The target was a bacterial PPC domain-containing protein.

Target sequence: MKVKFDQNVLFVVMEKGELFSEDLISILSMQEMKNIGIVQTALGMVKNADLGYGVYENNKVKYEREIIKEPLELLGLSGFIVKDEKLPFHFHACLGDKNKKAIGGHLFECEVVTFIEMSILLSDTRVKRVEKAGLLEMDFE

Starting minibinder: SREEAEERAEELREKRRALLRELLDLVMENPALWGLYKEVVAASKGPNFNREIVEEYARRIREAAQ

In silico complex, binder last:
């Protein structure tokens, strides 16, 4: 992983063969990391994408998960990196297949095929996660 | 051979990825284990490589998740 910090923006290149989660942990450990990171843009190619769909039932949410082994284009990534250890990572991804069809969901993990180029807006805004219906919802202090 | 050495290195990287993916699933269901997982990630590659930490902390994560 390669990084460049400029004021409140962290530029990231995740490199071939790296796991998305391990690179996010490296970001959390950086001296420049603030209370919250907000993904501005991300693009690249990934494989073994672990995608979840939340099913709400009996005041609980359960993820129906699927790992898609083949390489997919990373078309979009929305998410937050929070220093609070309850749920440090929360991401949804939009991925394009070889037929140019889009698939997506809650991203649990993927492996970098070529690269992921990403920028992250950093803020000292204090946030926390509070449990509601079996999910950790963002709340403000 | 050089080709054999590169193939063996990729096998080790794949084993590391498989381990980290397994442990992440356990940690996502038990956030108290996040600290151990971060140590496994750090100890499993690079200049801070430590096989004993990787094996011990992976064992602790697996046991706590049962």
């Amino acid at each position: 992983m390669k990084v460049k910090f400029d004021q409140n923006v962290l530029f990231v290149v995740m490199e071939k063969g790296e796991l998305f989660s391990e690179d996010l942990i490296s970001i959390l450990s950086m001296q420049e990391m603030k209370n919250i990171g907000i993904v501005q843009t991300a693009l690249g190619m990934v494989k073994n994408a672990d995608l979840g769909y939340g099913v709400y039932e009996n005041n609980k949410v359960k993820y129906e998960r699927e790992i898609i082994k083949e390489p997919l284009e990373l078309l979009g990534l929305s998410g937050f990196i929070v220093k609070d250890e309850k749920l440090p990572f929360h991401f949804h991804a939009c991925l394009g297949d070889k037929n140019k069809k889009a698939i997506g969901g809650h991203l649990f993990e993927c492996e970098v095929v070529t690269f992921i180029e990403m920028s992250i807006l950093l803020s000292d805004t204090r946030v926390k996660r509070v449990e509601k219906a079996g999910l950790l919802e963002m709340d403000f202090e | 051979s050089r080709e054999e050495a590169e193939e063996r290195a990729e096998e080790l990287r794949e084993k590391r990825r498989a381990l980290l993916r397994e442990l992440l699933d356990l940690v996502m269901e038990n956030p108290a284990l996040w600290g151990l997982y971060k140590e496994v990630v750090a100890a499993s590659k690079g200049p801070n490589f430590n096989r004993e930490i990787v094996e011990e902390y992976a064992r602790r994560i697996r046991e706590a998740a049962q």

Every structure and binding outcome described here came from computational prediction, and none was measured.

The first variant, M28S, was predicted to bind about as well as the starting design. Met28, on the binder's first helix, had rested against the target's Leu87. Serine gave up that contact, but hydrogen-bonded to the target's Arg65 and touched its Phe108. The trade appeared to be even, and the swap was not kept.

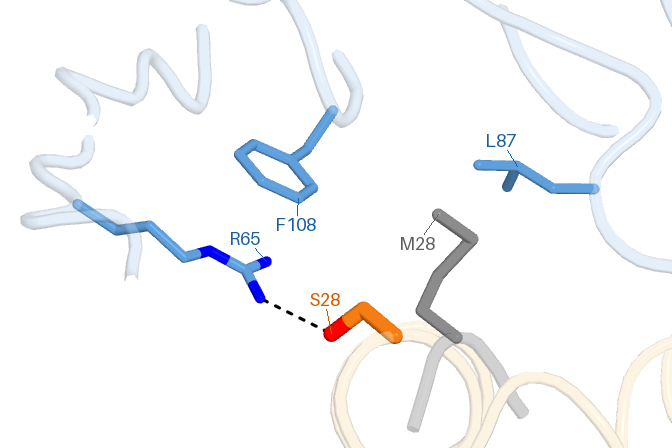
M28S is shown with the old side chain in gray, the new one in orange, and target residues Arg65, Leu87 and Phe108 in blue. The close-ups each come from a single predicted structure, whose polar contacts are dashed; the description keeps to bonds found in a majority of the models.

Next door on the same helix, V27I sharply reduced predicted binding. The binder could no longer be placed on the target with confidence. Its Val27 had made no steady contact with the target, so the contacts did not explain why one extra carbon cost so much.

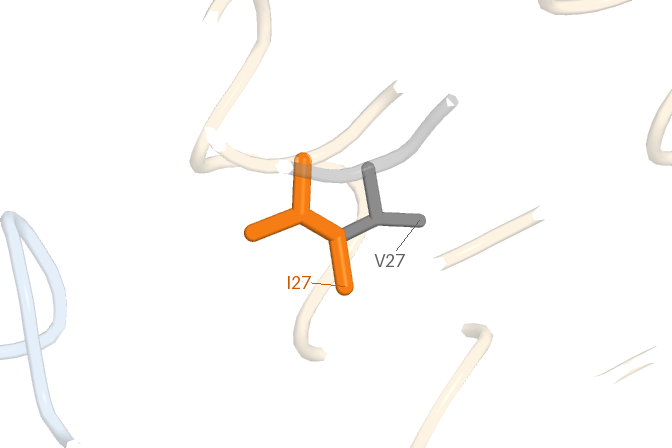
V27I is laid onto the earlier design's pose, with no target residue near enough to draw.

R21N/W34V/K38R was predicted to bind far worse than the start, and gave no reliable complex. The binder's Arg21, on the first helix, had hydrogen-bonded to the backbone of target Asn48. On the second helix, Trp34 had covered the target's Ile25, Pro88 and Phe89, while Lys38 also leaned on Ile25. Shorter side chains at 21 and 34 may have fallen short of their partners, but no single swap could be blamed.

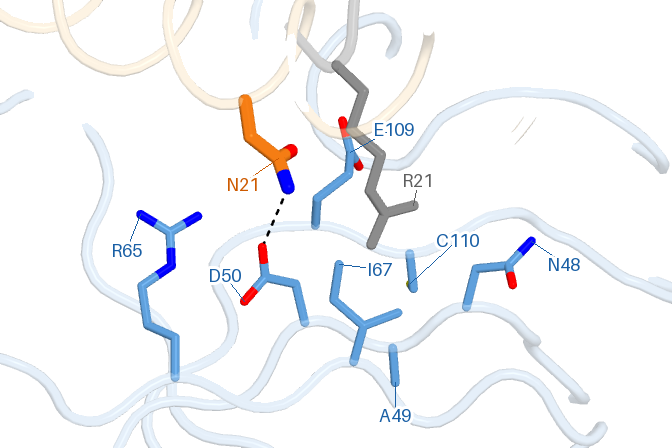
R21N is shown near target residues including Asn48, Asp50, Arg65 and Glu109.

R16A was expected to hurt badly. Arg16, on the binder's first helix, had formed a salt bridge with the target's Glu22. Alanine had neither the charge nor the reach for that pairing, which may be why the binder's placement became uncertain.

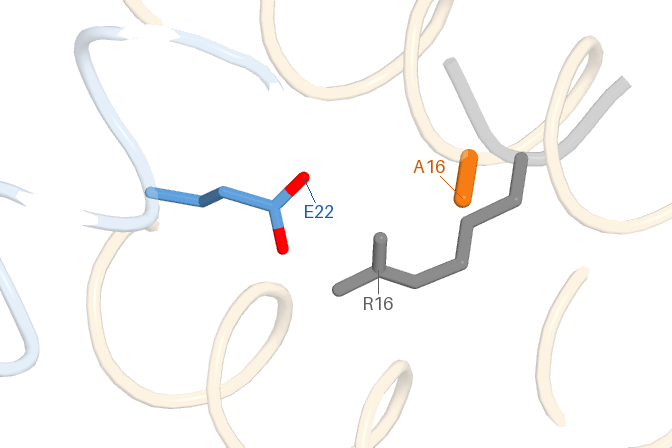
R16A is overlaid on the earlier pose beside target Glu22.

With R17S, predicted binding was reduced. The binder's Arg17 had reached from the first helix to hydrogen-bond with the backbone of target Gly17, lie against Leu19 and form a salt bridge with Glu111. No dependable pose emerged with serine, probably because it replaced neither arginine's long stalk nor its charged tip.

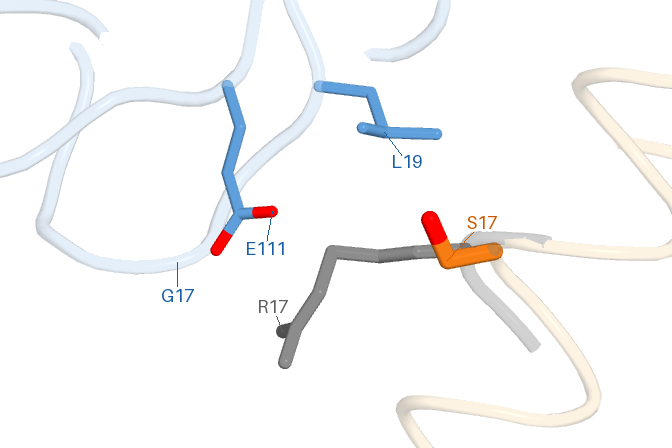
R17S appears with target Gly17, Leu19 and Glu111.

On the second helix, Y37E was predicted to bind much worse. The binder's Tyr37 had hydrogen-bonded to target Ser21 and pressed against Ile25. Glutamate removed the ring and would have put a negative charge in the neighborhood of the target's Glu22. Either might have mattered, though the complex was too uncertain to inspect.

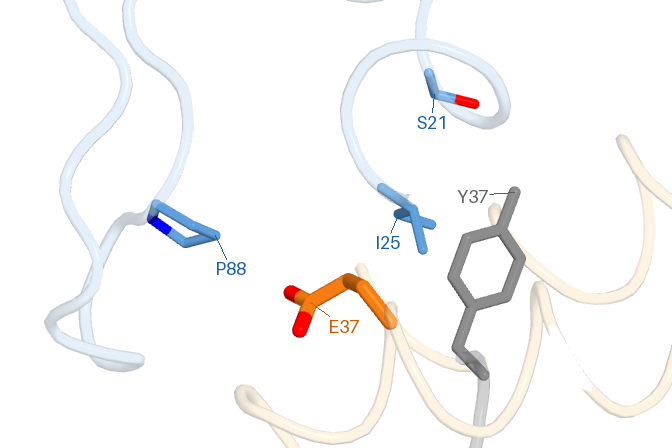
Y37E is superimposed on the earlier pose with target Ser21, Ile25 and Pro88.

The variant R17S/K45R/Y57F greatly reduced predicted binding and left the binder without a convincing position. It repeated the loss of Arg17, already unfavorable alone. The binder's Lys45, in a loop, had paired with target Glu22, whereas Tyr57, on the third helix, had no steady partner on the target. The effects of those two added swaps could not be separated.

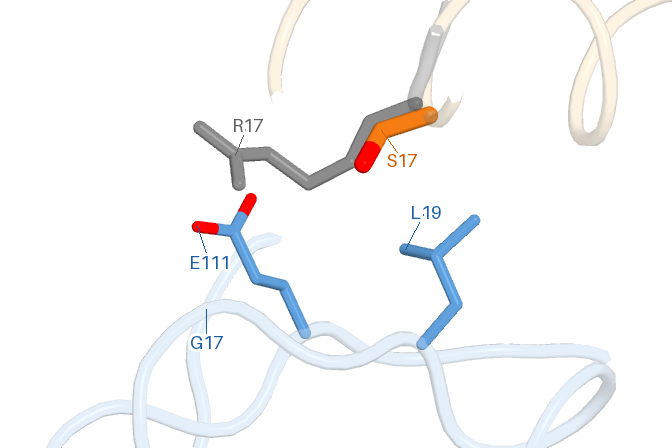
The R17S swap of this variant is drawn with target Gly17, Leu19 and Glu111.

K45H, by itself, was expected to hurt severely. Histidine, shorter than lysine and mostly uncharged, was unlikely to preserve the loop's salt bridge to target Glu22. With no trustworthy pose, however, it remained unclear whether that bridge or some other effect of histidine was responsible.

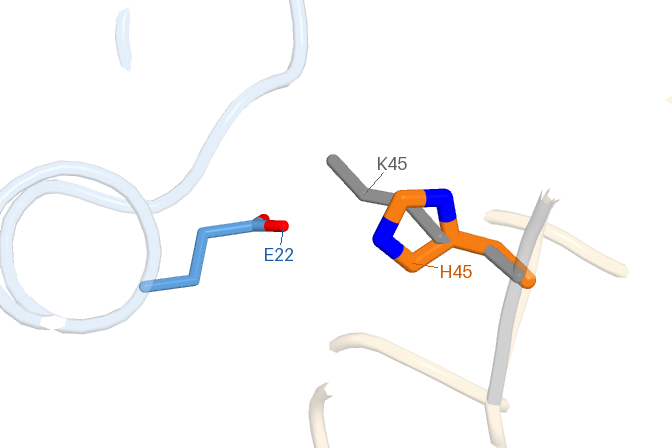
K45H is placed on the earlier pose next to target Glu22.

R16Y was predicted to bind far worse than the start, and its docking was uncertain. Tyrosine offered bulk where alanine had not, yet neither could form the salt bridge to target Glu22. Together, the two swaps suggested that binder position 16 needed positive charge.

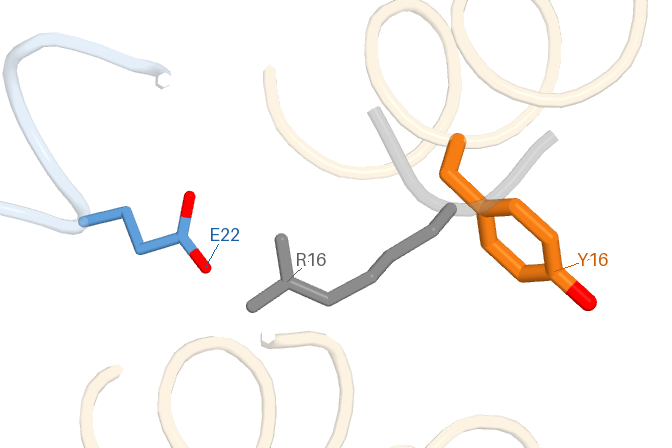
R16Y is shown beside target Glu22.

For L20T/P31Y/K38T, predicted binding fell steeply, and no clear binding mode remained. The binder's Leu20 had touched target Leu19, and its Lys38 had touched target Ile25. Pro31, at the start of the second helix, had only grazed target Lys86. The threonines may have thinned the nonpolar contact, and tyrosine may have crowded the target's loop, but none was tested alone.

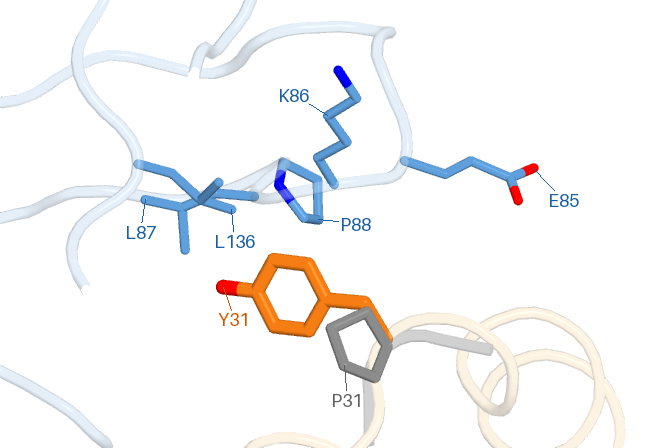
P31Y is laid onto the earlier pose near target Glu85, Lys86, Leu87 and Pro88.

W34F was predicted to bind better, and replaced the start as the best design so far. Phenylalanine on the binder's second helix retained tryptophan's contacts with target Ile25, Pro88 and Phe89, and added Leu87. The smaller, wholly nonpolar ring seemed to settle more comfortably into this hydrophobic patch.

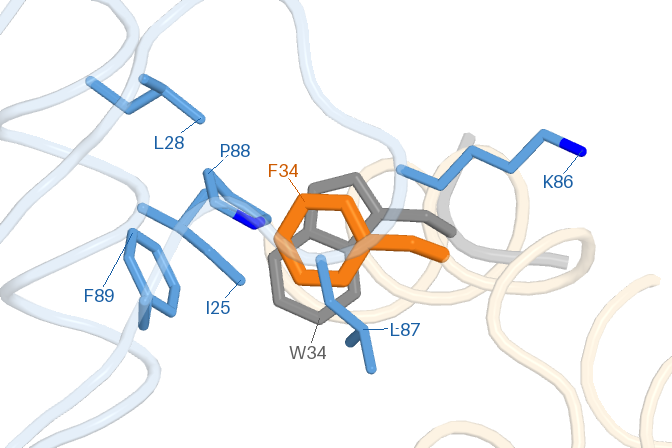
W34F is shown among target residues including Ile25, Leu87, Pro88 and Phe89.

From that design, F34Y drastically reduced predicted binding. Adding just a hydroxyl left the binder with no reliable placement. The target patch around Ile25, Leu87, Pro88 and Phe89 presumably offered little room or no partner for that group, consistent with its preference for phenylalanine over the larger tryptophan.

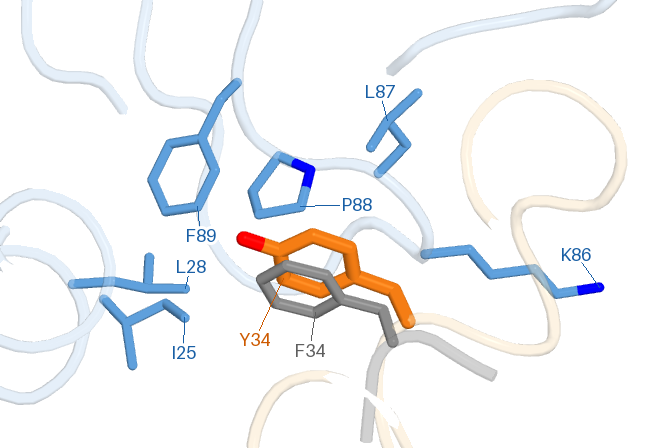
F34Y appears with target residues including Ile25, Leu28, Leu87 and Phe89.

V41A was expected to hurt a great deal. Val41, on the binder's second helix, had sat against the target's Glu22 and Ile25. Trimming it to alanine probably left a gap over those residues, although the resulting pose was too doubtful to confirm one.

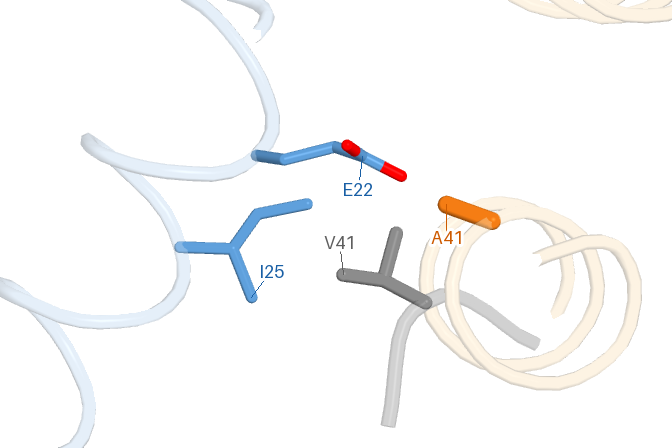
V41A is drawn with target Glu22 and Ile25.

L24F/D25S/M28S, all on the first helix, was predicted to bind far better. Where the binder's Leu24 had touched target Glu109, Phe24 reached Ser21, Leu87 and Phe108. The binder's Asp25 had paired with target Arg65 but also sat near the like-charged Asp50; serine shed both interactions and merely brushed Arg65. Binder Ser28 hydrogen-bonded to Arg65 and kept methionine's contact in this design with Phe108, though not with Leu87.

Elsewhere, the binder's Glu29 gained a salt bridge to Arg65, its Phe34 reached target Leu28, and its Tyr37 settled against target Ser21, while its Arg21 let go of target Asn48 and Glu109. Broader aromatic packing and relief of charge repulsion were plausible reasons for the gain, but neither was isolated. All three swaps were carried forward with Phe34.

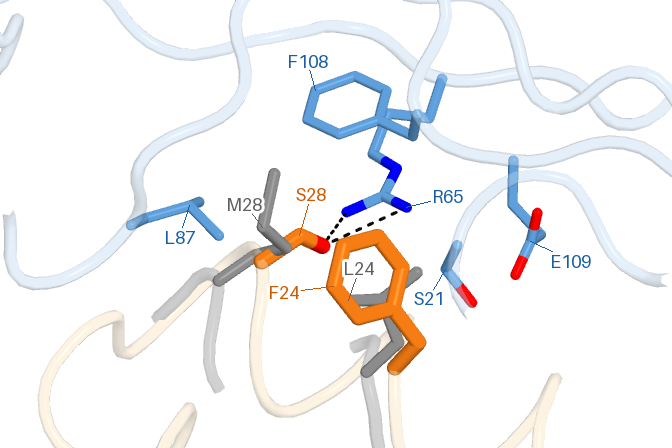
L24F and M28S are shown with target Ser21, Arg65, Leu87, Phe108 and Glu109.

With S28W, predicted binding improved, giving a new best design so far. Serine's hydrogen bond to target Arg65 was lost, but tryptophan spread across the target's Leu87, Phe89, His106 and Phe108 and hydrogen-bonded to the backbone of Phe108. The binder's Phe24 also gained target Phe89 and Glu109, and its Val27 met Leu87. Filling this largely nonpolar surface apparently outweighed the losses, which included the salt bridge from binder Lys45 to target Glu22. That bridge was evidently dispensable here.

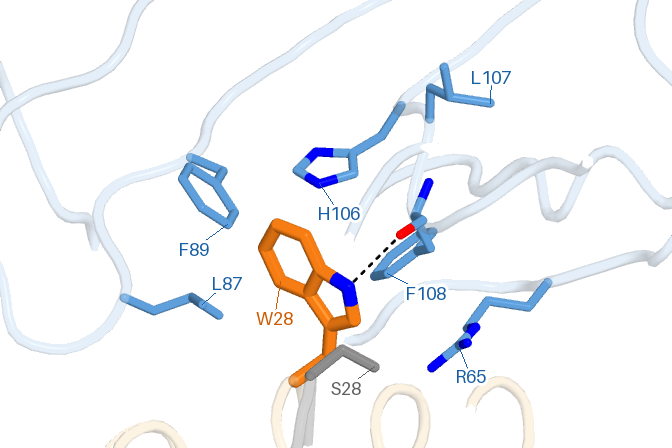
S28W is shown among target residues including Leu87, Phe89, His106 and Phe108.

Y37N was predicted to bind much worse than that design. Asparagine lost tyrosine's hydrogen bond and packing with target Ser21 and scarcely reached Ile25. The effect spread to the binder's first helix, where Phe24 and Val27 both parted from target Leu87. As with glutamate earlier, a smaller polar side chain seemed unable to stand in for the ring and its hydroxyl.

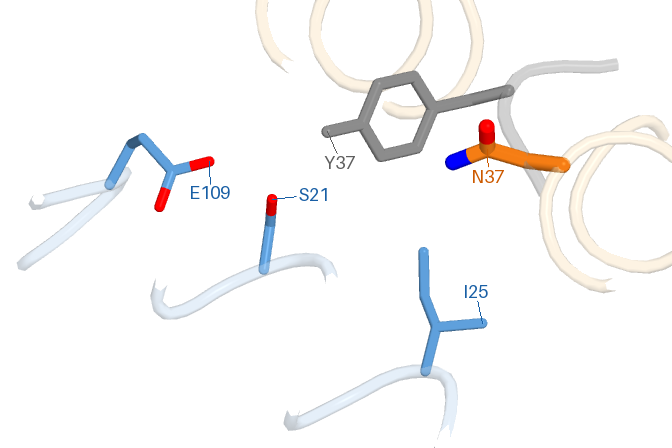
Y37N appears with target Ser21, Ile25 and Glu109.

S25D/W28E/F34W strongly reduced predicted binding. The binder's Asp25 regained its salt bridge to target Arg65, along with its unfavorable closeness to Asp50. Binder Glu28 kept only the packing against target Phe108, and Trp34 lacked phenylalanine's contacts with target Ile25 and Leu87. The binder's Phe24 also came away from Leu87 and Phe89. Polar contacts recovered by its Arg21 and Lys45 apparently could not offset the lost hydrophobic packing, though each swap's share was unknown.

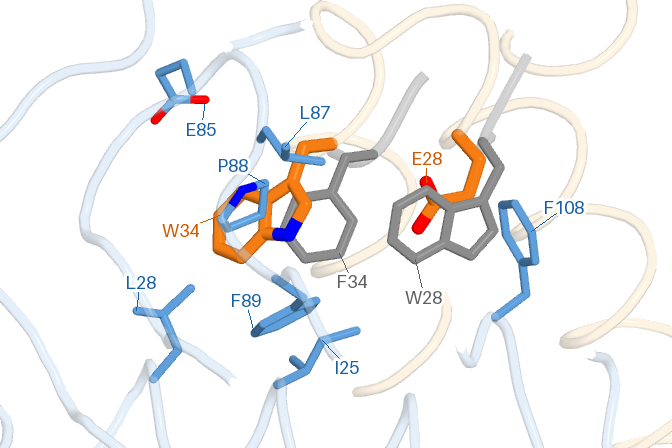
F34W and W28E are drawn with target residues including Ile25, Leu87, Phe89 and Phe108.

F24N/S25Q/V41H was expected to hurt considerably. Binder Asn24 exchanged the ring's broad packing for hydrogen bonds to target Arg65 and the backbone of Phe108, while Gln25 touched Arg65 without serine's hydrogen bond. Binder His41 kept valine's partners and added a hydrogen bond to target Ser21. Farther off, the binder's Arg17 lost its hold on target Gly17 and Leu19. For the three swaps together, new hydrogen bonds seemed poor compensation for what was given up.

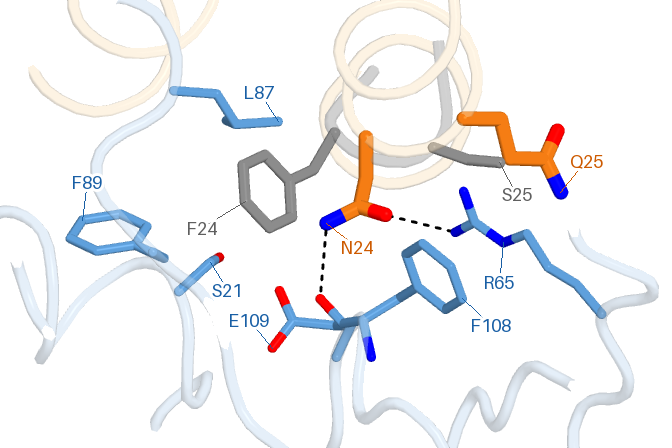
F24N and S25Q are shown with target residues including Ser21, Arg65, Leu87 and Phe108.

W28L left predicted binding essentially unchanged, and tryptophan was retained. Leucine touched only target Phe108, and the binder's Val27 and Pro31 drew back from Leu87, while its Lys45 rejoined target Glu22. The contacts did not readily explain the tie, which suggested that tryptophan's wider reach and backbone hydrogen bond were not essential.

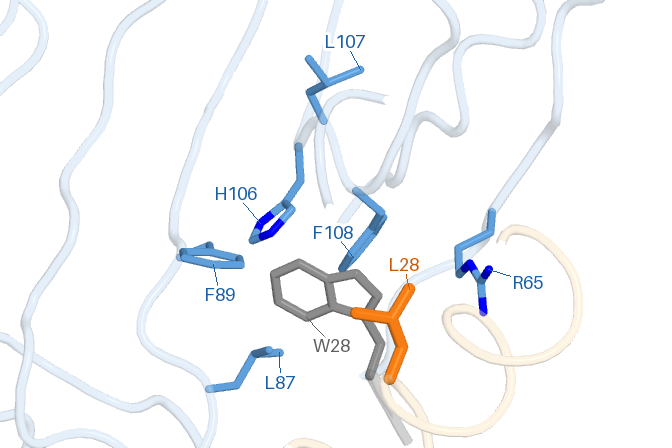
W28L appears among target residues including Leu87, Phe89, His106 and Phe108.

The best design overall carried L24F/D25S/M28W/W34F. It was predicted to bind far better than the start, and its interface was modelled with confidence.

Final sequence: SREEAEERAEELREKRRALLRELFSLVWENPALFGLYKEVVAASKGPNFNREIVEEYARRIREAAQ

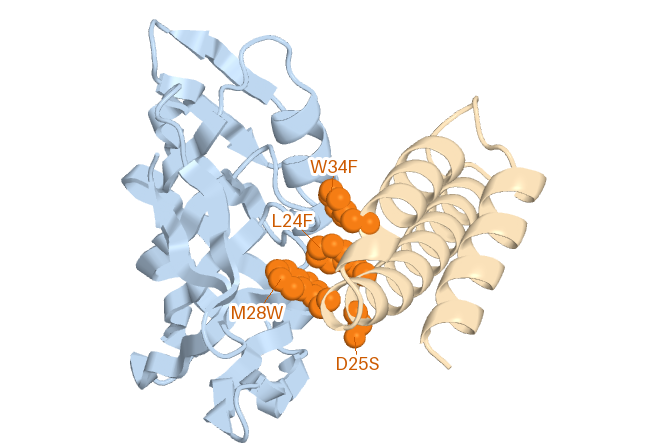
The whole final complex is shown with the target in pale blue, the binder in pale orange, and the side chains that differ from the start as orange spheres.

Taken together, the predictions favored a binder whose first two helices covered the target's Ile25, Leu87, Pro88, Phe89 and Phe108 with nonpolar side chains. Phenylalanine was the best residue tried at binder position 34. Phe24 and a small, neutral Ser25 were favored as part of a joint change. With those in place, position 28 did better with tryptophan than serine, and leucine served about as well as tryptophan, although methionine had held no advantage over serine at the start.

Around that core, the predictions favored keeping the binder's Tyr37 against target Ser21 and Ile25, its Val41 over Glu22 and Ile25, and its long, positive Arg16 and Arg17 facing the target's Glu22 and Glu111, respectively. They argued against a hydroxyl on the ring at 34, smaller side chains at 37 or 41, and the removal of either arginine. Isoleucine at 27 and histidine at 45 were also disfavored, for less clear reasons, as were combined swaps that traded hydrophobic packing at 24 or 28 for polar side chains, even when they brought new hydrogen bonds.